# Designing a minibinder against the VapC45 PIN like domain-containing protein

The target is the VapC45 PIN like domain-containing protein from Actinomycetes, and the sequence used may be one domain of it.

Target sequence: MAARAGEERFFADESVLGVGKALTIARRDTIHTGHVLIPEVPLGAKDPEWIPIVASKGLVALGRDGKMRTRPGERELIIEHKLRVIRIGDKRDLNGWDMLVRFVRYWGAIEEEITRRGEGPWFLSLMPDGLHEWQLRP

Starting binder, 89 residues: MEERRRMEPADFREADRLEAFTLRLLAEAPDSPFAQFLLRAFLQKVRELRAEMRSGPLSEEEIRYIRSELRDIREMLELVREEVRRRRQ

Folding the sequences together gives this model.
């Protein structure tokens, strides 16, 4: 395989796997859990496994909120490893298409926030009206 | 010792089917700029993968990559087709 022009910049976690597949196809800078180019993070990888790896590769993690904004222990891992996180926050039960539309609609804003904020840890919630910071430290 | 081989005829048939599928969806969704954007990206990727498949013998790792990408493209095309169909109803 030919080397990509730039480094990978984004990692889509399993909660948005369809988004991850679409972005990996459409962009040169995105990979997803289970992708052949990140064999260290197979499907089913747990937070203590994938968060350190993704953070060490300098990737911004894309995902969506579950019933809770973060799983038990996840906040601490994000802080410890300085992970940069963007997650869809929406009370509606979004399908894969709607999630992809949301990320693409706000991709310019995502790029601006990445540039502005620099190093992690930080967590942005991607709401219907745009990006909102969620405070990782109480 | 690394072995290299050509993709199977079935792999080329799948790439051909995916290109046709993508072109069909492009024709069926003229009023959706977002669908048009995705489908054009998928079309370009299918064509790039097919060119790589034709370039000569490949390693097993390269073959696995190409097959994985073709599978992902099929899954995404099914998603777009569902959206196109939903809009017609």

The structures here are computed models, and whether each mutation helps or hurts binding is likewise a computed prediction that no experiment has checked.

## 1. Met76 to Gln

Met76 sits on the binder's third helix, where it packs against the target's Gly18, Lys21, Ala22 and Ile25. This mutation swaps its nonpolar side chain for a polar one of similar length.

The change is predicted to boost binding by a large margin, so Gln76 is carried forward and this design becomes the running best. In the model, the Gln76 side chain hydrogen-bonds to the backbone of the target's Gly18 and still touches Ala22 and Ile25. A likely reason is that glutamine adds a polar interaction while keeping part of the nonpolar contact.

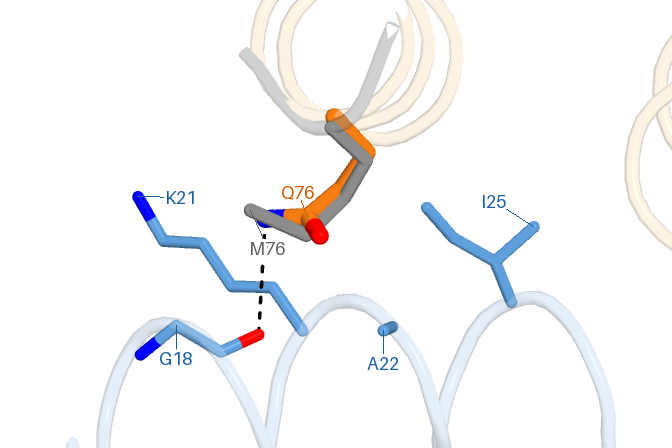
Met76 to Gln on the binder, with the old side chain in gray, the new one in orange and the target's Gly18, Lys21, Ala22 and Ile25 in blue. The close-ups each come from a single predicted structure, whose polar contacts are dashed; the text goes by what most predictions agree on, which may be fewer bonds.

## 2. Asp72 to Arg

Asp72, one turn before Gln76 on the same helix, contacts the target's Lys21 and forms a salt bridge with it. The mutation replaces a negative side chain with a longer, positive one.

Predicted affinity falls sharply, and Asp72 stays. The model no longer places the binder with confidence, so there are no new contacts to interpret. The probable problem is charge: arginine cannot pair with Lys21 and would tend to repel it.

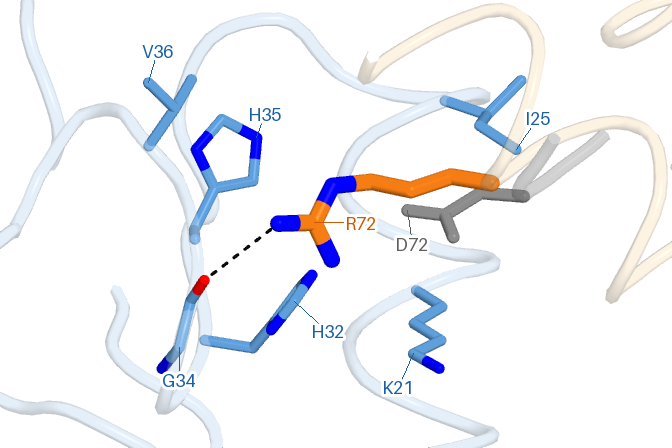
Asp72 to Arg on the binder, shown with the target's Lys21, Ile25, His32, Gly34, His35 and Val36.

## 3. Tyr65 to Trp

Tyr65 lies near the start of the third helix and packs against the target's His35, Val36 and Leu37. Tryptophan keeps the aromatic character but is bulkier.

This round is predicted to destabilize the complex strongly, so the running best is unchanged. Trp65 still reaches the same three target residues, but the binder's Glu69 loses its hydrogen bond to the target's His35. Perhaps the larger ring disturbs its surroundings, though the contacts alone don't account for so large a drop.

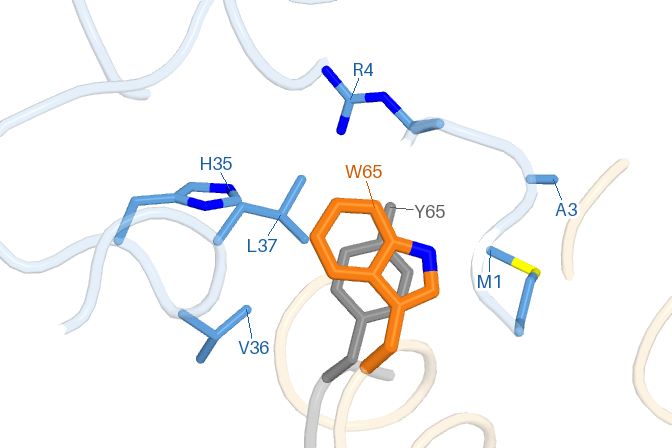
Tyr65 to Trp on the binder, shown with the target's Met1, Ala3, Arg4, His35, Val36 and Leu37.

## 4. Glu62 to Ala with Ile73 to Leu

Two mutations on the third helix arrive together. Glu62 has no steady contact with the target in the running best, while Ile73 packs on the target's Ile25. The first removes a charge; the second exchanges one nonpolar side chain for another of the same size but different shape.

The pair is predicted to diminish binding, and neither mutation is kept. Yet Ala62 now touches the target's Ala2, Leu73 keeps its contact with Ile25, and the binder's Phe37 gains one with Val104. These contacts don't explain the loss, and the round can't say which mutation causes it.

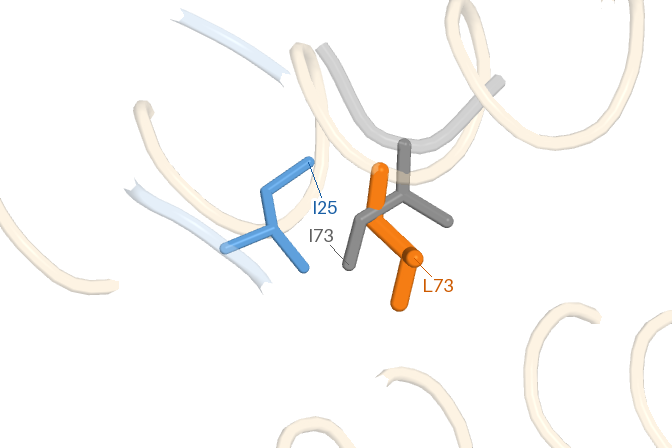
Ile73 to Leu on the binder, shown with the target's Ile25.

## 5. Asp72 to Pro

Back at position 72, the running best still has aspartate paired with the target's Lys21. Proline has no charge, and its ring restricts the backbone.

Binding is predicted to weaken greatly, so Asp72 remains. Once again the model gives no dependable placement for the binder. Two general properties could contribute: proline cannot replace the salt bridge, and it is usually a poor fit in the middle of a helix.

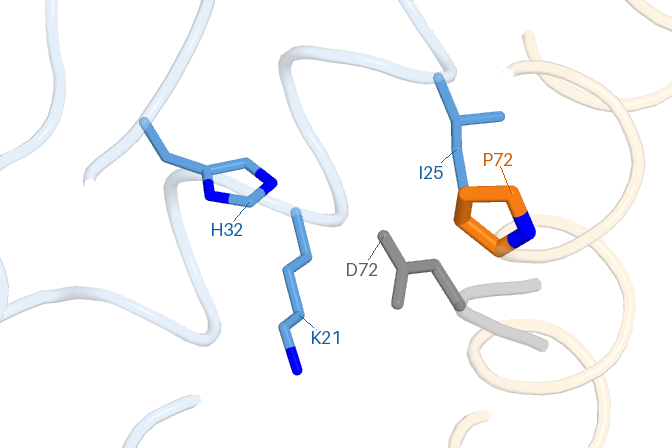
Asp72 to Pro on the binder, shown with the target's Lys21, Ile25 and His32.

## 6. Glu83 to Lys

Glu83 sits farther along the third helix, against the target's Trp97. The mutation reverses its charge but leaves a long, flexible side chain.

Predicted affinity is essentially unchanged, and the running best keeps Glu83. Lys83 touches Trp97 just as glutamate did. The sign of the charge seems to matter little here, presumably because either chain can lie against the tryptophan.

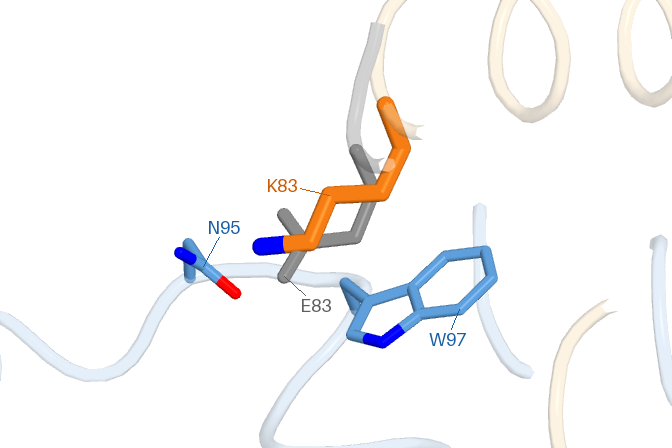
Glu83 to Lys on the binder, shown with the target's Asn95 and Trp97.

## 7. Leu38 to Trp with Glu83 to Ile

Leu38, on the binder's second helix, packs on the target's Leu100; Glu83, on the third, packs on Trp97. One mutation puts a much larger aromatic group at position 38, and the other makes position 83 nonpolar.

Together they are predicted to destabilize the complex severely, and both are dropped. The binder's placement becomes uncertain, leaving no reliable contacts at either position. Tryptophan may simply be too large for the space leucine fills, but the round doesn't separate its effect from that of Ile83.

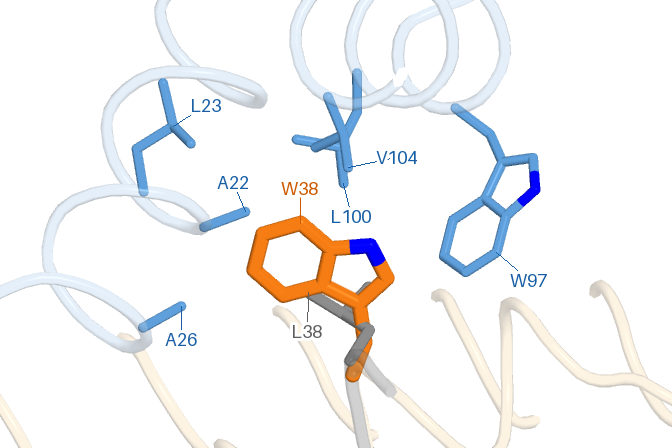
Leu38 to Trp on the binder, shown with the target's Ala22, Leu23, Ala26, Trp97, Leu100 and Val104.

## 8. Phe37 to Met with Arg88 to Ala

Phe37, on the second helix, makes only marginal contact with the target's Val104. Arg88, near the binder's C-terminal end, has no lasting contact. The mutations give position 37 a flexible nonpolar chain and trim position 88 to a small, uncharged one.

Predicted affinity rises, and both Met37 and Ala88 join the running best. Met37 now packs properly against Val104, whereas Ala88 remains without a steady contact. Methionine's flexibility may help it settle against the valine, but because the two mutations came together, the gain can't be assigned to either.

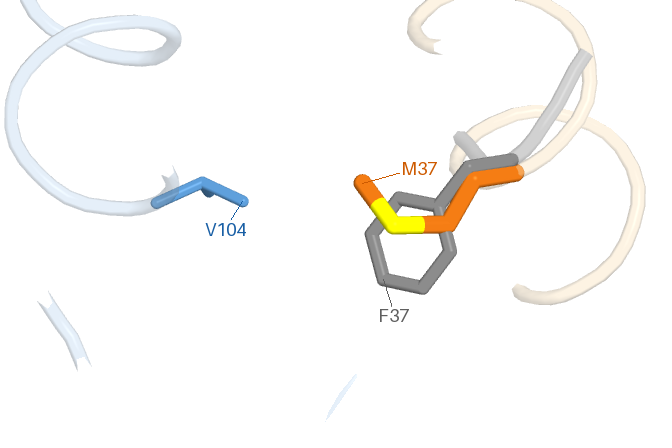
Phe37 to Met on the binder, shown with the target's Val104.

## 9. Phe34 to Arg with Glu69 to Pro

Phe34, on the second helix, packs on four target residues: Trp97, Leu100, Val101 and Val104. Glu69, on the third, hydrogen-bonds to His35. This round puts a positive charge at the first position and a proline at the second.

The pair is predicted to diminish binding drastically, so both original residues stay. The model loses confidence in where the binder sits. A charged arginine is probably a poor substitute for phenylalanine among nonpolar neighbors, and proline may disturb the helix; their separate shares are unknown.

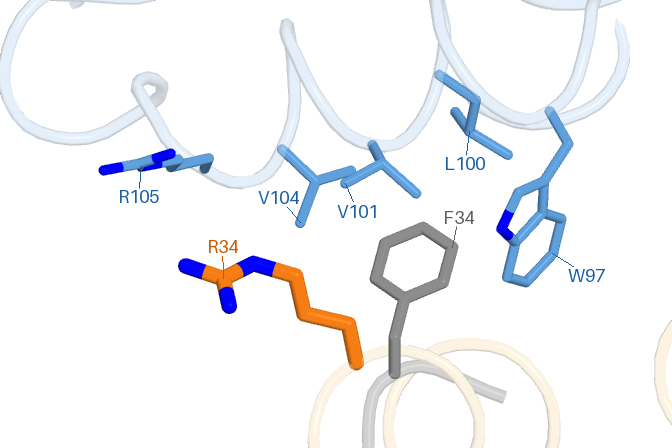
Phe34 to Arg on the binder, shown with the target's Trp97, Leu100, Val101, Val104 and Arg105.

## 10. Met37 to Leu

Met37, now part of the running best, packs on the target's Val104. Leucine is also nonpolar, but shorter and branched.

The complex is predicted to be much less stable, and Met37 is retained. Leu37 has no steady contact with the target. Its shorter reach is a plausible cause of the lost contact, although one missing contact seems a thin explanation for such a large fall.

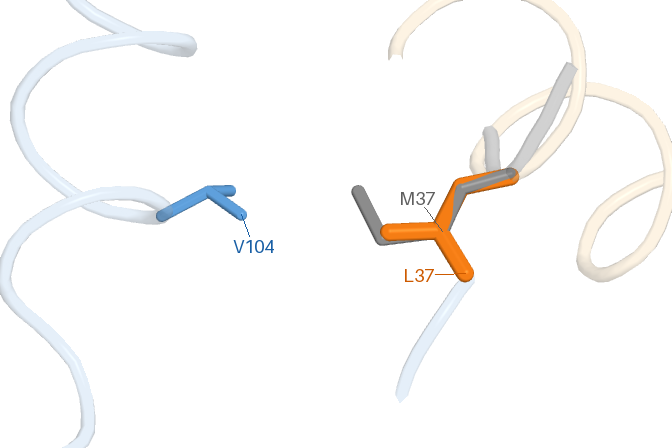
Met37 to Leu on the binder, shown with the target's Val104.

## 11. Phe42 to Lys with Tyr65 to Phe

Phe42, on the second helix, packs on the target's Ala22 and Ile25. Tyr65 still rests against His35, Val36 and Leu37. The first mutation replaces an aromatic ring with a charged chain; the second removes only the tyrosine's hydroxyl group.

A steep loss of affinity is predicted, and neither mutation is adopted. The binder can no longer be placed reliably. Lysine's charge is likely unwelcome beside Ala22 and Ile25, but the result belongs to the pair.

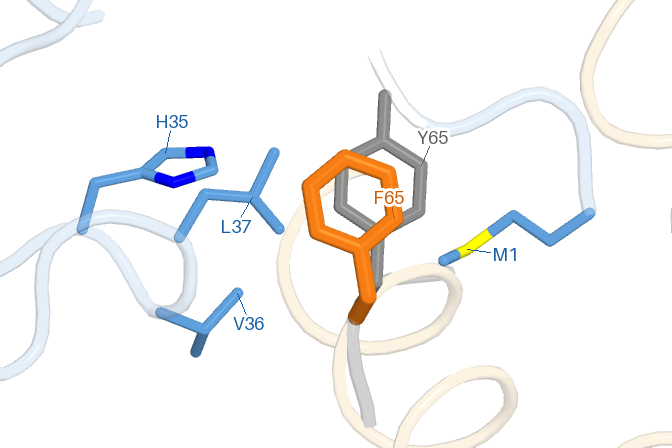
Tyr65 to Phe on the binder, with the variant laid onto the earlier design's pose, shown with the target's Met1, His35, Val36 and Leu37.

## 12. Glu62 to Arg with Tyr65 to Glu

In the running best, Glu62 now packs on the target's Met1, and Tyr65 keeps its three contacts. Here position 62 changes from negative to positive, while position 65 trades its aromatic ring for a negative charge.

The double mutant is predicted to bind far more weakly, so the running best stands. No trustworthy pose emerges. Losing the ring that covers Val36 and Leu37 probably hurts, though Arg62 may contribute as well.

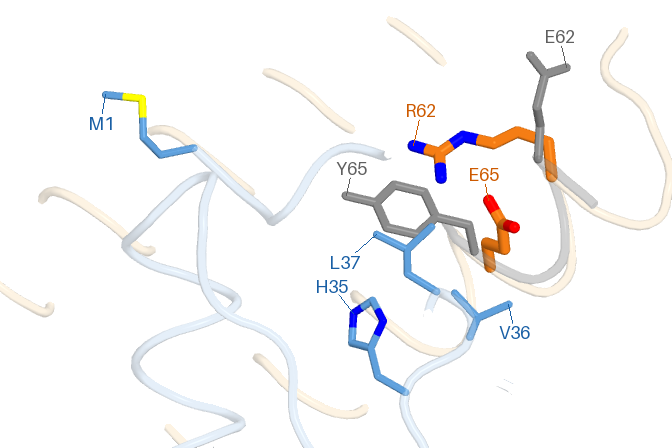
Glu62 to Arg and Tyr65 to Glu on the binder, shown with the target's Met1, His35, Val36 and Leu37.

## 13. Glu83 to Tyr

Glu83 packs on the target's Trp97. Tyrosine offers an aromatic ring at the same place.

The mutation is predicted to destabilize the complex markedly, and Glu83 stays. Tyr83 does contact Trp97, and the binder's Leu38 gains a contact with it too. Elsewhere, Phe42 loses Ala22 and Gln76 loses Lys21. The bulky, rigid ring may shift the binder slightly, costing contacts at a distance.

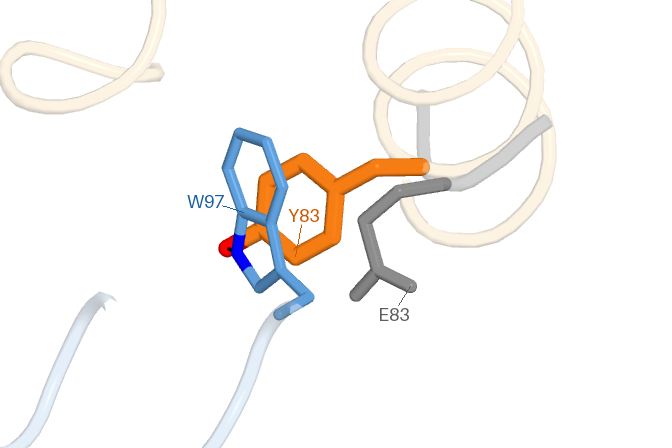
Glu83 to Tyr on the binder, shown with the target's Trp97.

## 14. Tyr65 to Phe

This mutation, seen earlier alongside another, is now made alone. Tyr65 packs on the target's His35, Val36 and Leu37, and phenylalanine differs only by lacking the hydroxyl.

Even alone, it is predicted to diminish binding greatly, so tyrosine is kept. Phe65 touches the same three residues, but the binder's Ala35 loses Trp97 and Phe42 loses Ala22. The missing hydroxyl is the only chemical difference, yet the contacts don't reveal what it was doing.

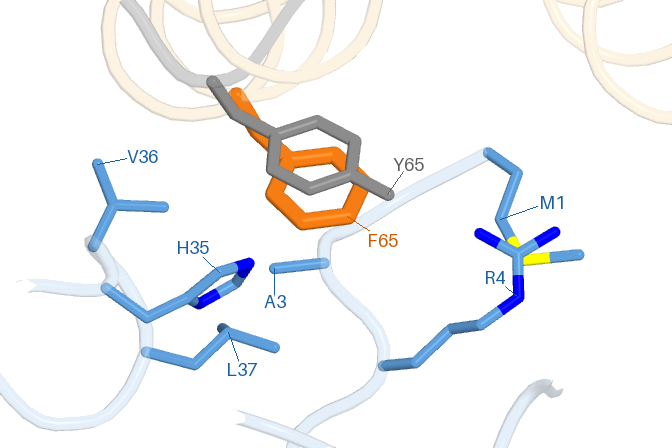
Tyr65 to Phe on the binder, shown with the target's Met1, Ala3, Arg4, His35, Val36 and Leu37.

## 15. Glu69 to Met

Glu69 hydrogen-bonds to the target's His35. Methionine is about as long, but nonpolar and uncharged.

The swap is predicted to boost binding, and Met69 enters the running best. The hydrogen bond disappears, and the new side chain packs on the target's Thr24 and Ile25 instead. Nonpolar contact with these residues seems to be worth more here than the polar link to His35.

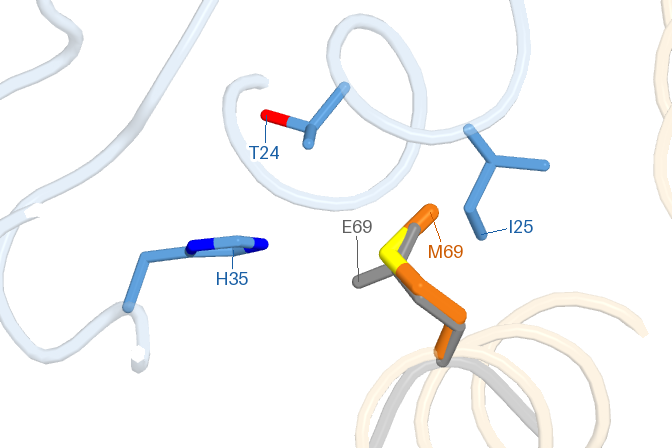
Glu69 to Met on the binder, shown with the target's Thr24, Ile25 and His35.

## 16. Met69 to Gln with Arg86 to Leu

Met69 packs on Thr24 and Ile25, while Arg86, near the end of the third helix, only grazes the target's Asn95. The mutations make position 69 polar again and position 86 nonpolar.

Predicted affinity drops heavily, and both are rejected. Gln69 has only weak contact with Ile25 and His35, and Leu86 has none that lasts. Phe42 also loses Ala22, and Tyr65 loses His35 and Leu37. Polar glutamine probably suits the spot beside Ile25 less well than methionine, but Leu86 may share the blame.

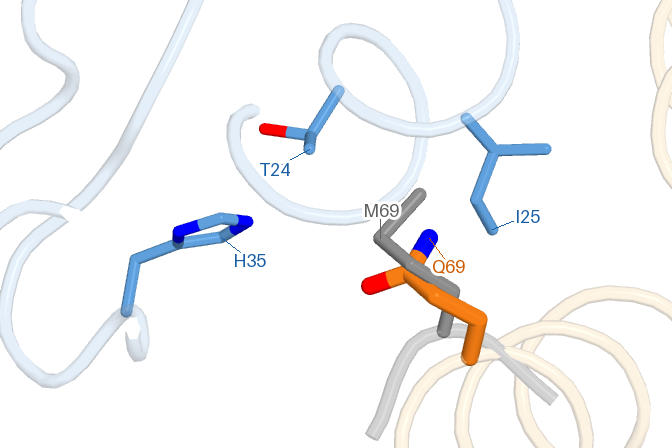
Met69 to Gln on the binder, shown with the target's Thr24, Ile25 and His35.

## 17. Asp72 to Ala

Asp72 still holds its salt bridge with the target's Lys21. Alanine removes the charge without introducing an opposing one or restricting the helix.

The mutation is predicted to weaken binding, though less severely than arginine or proline did, and Asp72 remains. Ala72 touches Ile25 but no longer engages Lys21. Loss of the charge pairing is the likeliest reason.

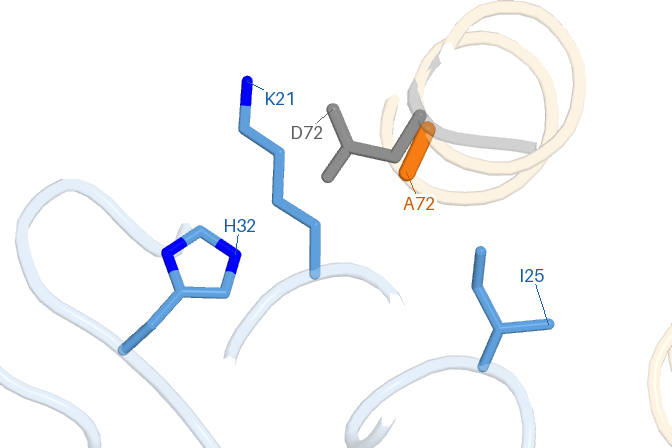
Asp72 to Ala on the binder, shown with the target's Lys21, Ile25 and His32.

## The final design

The overall best is the design from round 15, carrying Met76 to Gln, Phe37 to Met, Arg88 to Ala and Glu69 to Met. It is predicted to bind far better than the starting design, and its modelled interface is confident. Whether it truly binds is unknown.

Final binder sequence: MEERRRMEPADFREADRLEAFTLRLLAEAPDSPFAQMLLRAFLQKVRELRAEMRSGPLSEEEIRYIRSMLRDIREQLELVREEVRRRAQ

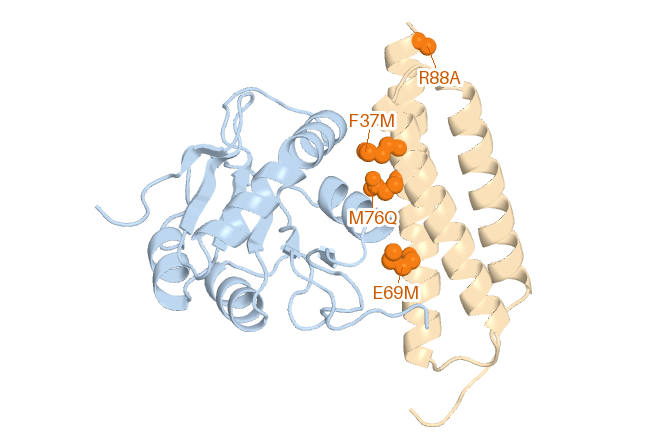
The whole final complex, with the target in pale blue, the binder in pale orange and the side chains that differ from the start as orange spheres.

## What this target wants from a binder

The predictions favor a nonpolar second helix against the target's Trp97, Leu100, Val101 and Val104. Phe34 covers all four, Leu38 meets Leu100, and Met37 meets Val104. At 37, leucine is a poor substitute for methionine. Charge at 34 and bulk at 38 look risky, though each was tested only alongside another mutation. Phe42 fills a similar role against Ala22 and Ile25, with the same caution about replacing it with lysine.

On the third helix, position 72 calls for a negative charge facing Lys21: arginine, proline and alanine all lose predicted affinity. Position 76 favors glutamine, which can reach the backbone of Gly18 while touching Ala22 and Ile25. Position 69 favors methionine over glutamate; glutamine and proline also fare badly there, but only in pairs. Position 65 wants tyrosine specifically, since tryptophan and phenylalanine each fail alone despite keeping its direct contacts. Position 83 accepts glutamate or lysine against Trp97, but not tyrosine.

The broader lesson is to match nonpolar side chains to the nonpolar surface, keep the negative charge opposite Lys21, and avoid adding bulk merely to gain contact. Several variants keep their local contacts and are still predicted to bind worse, so a contact list alone is not a safe guide.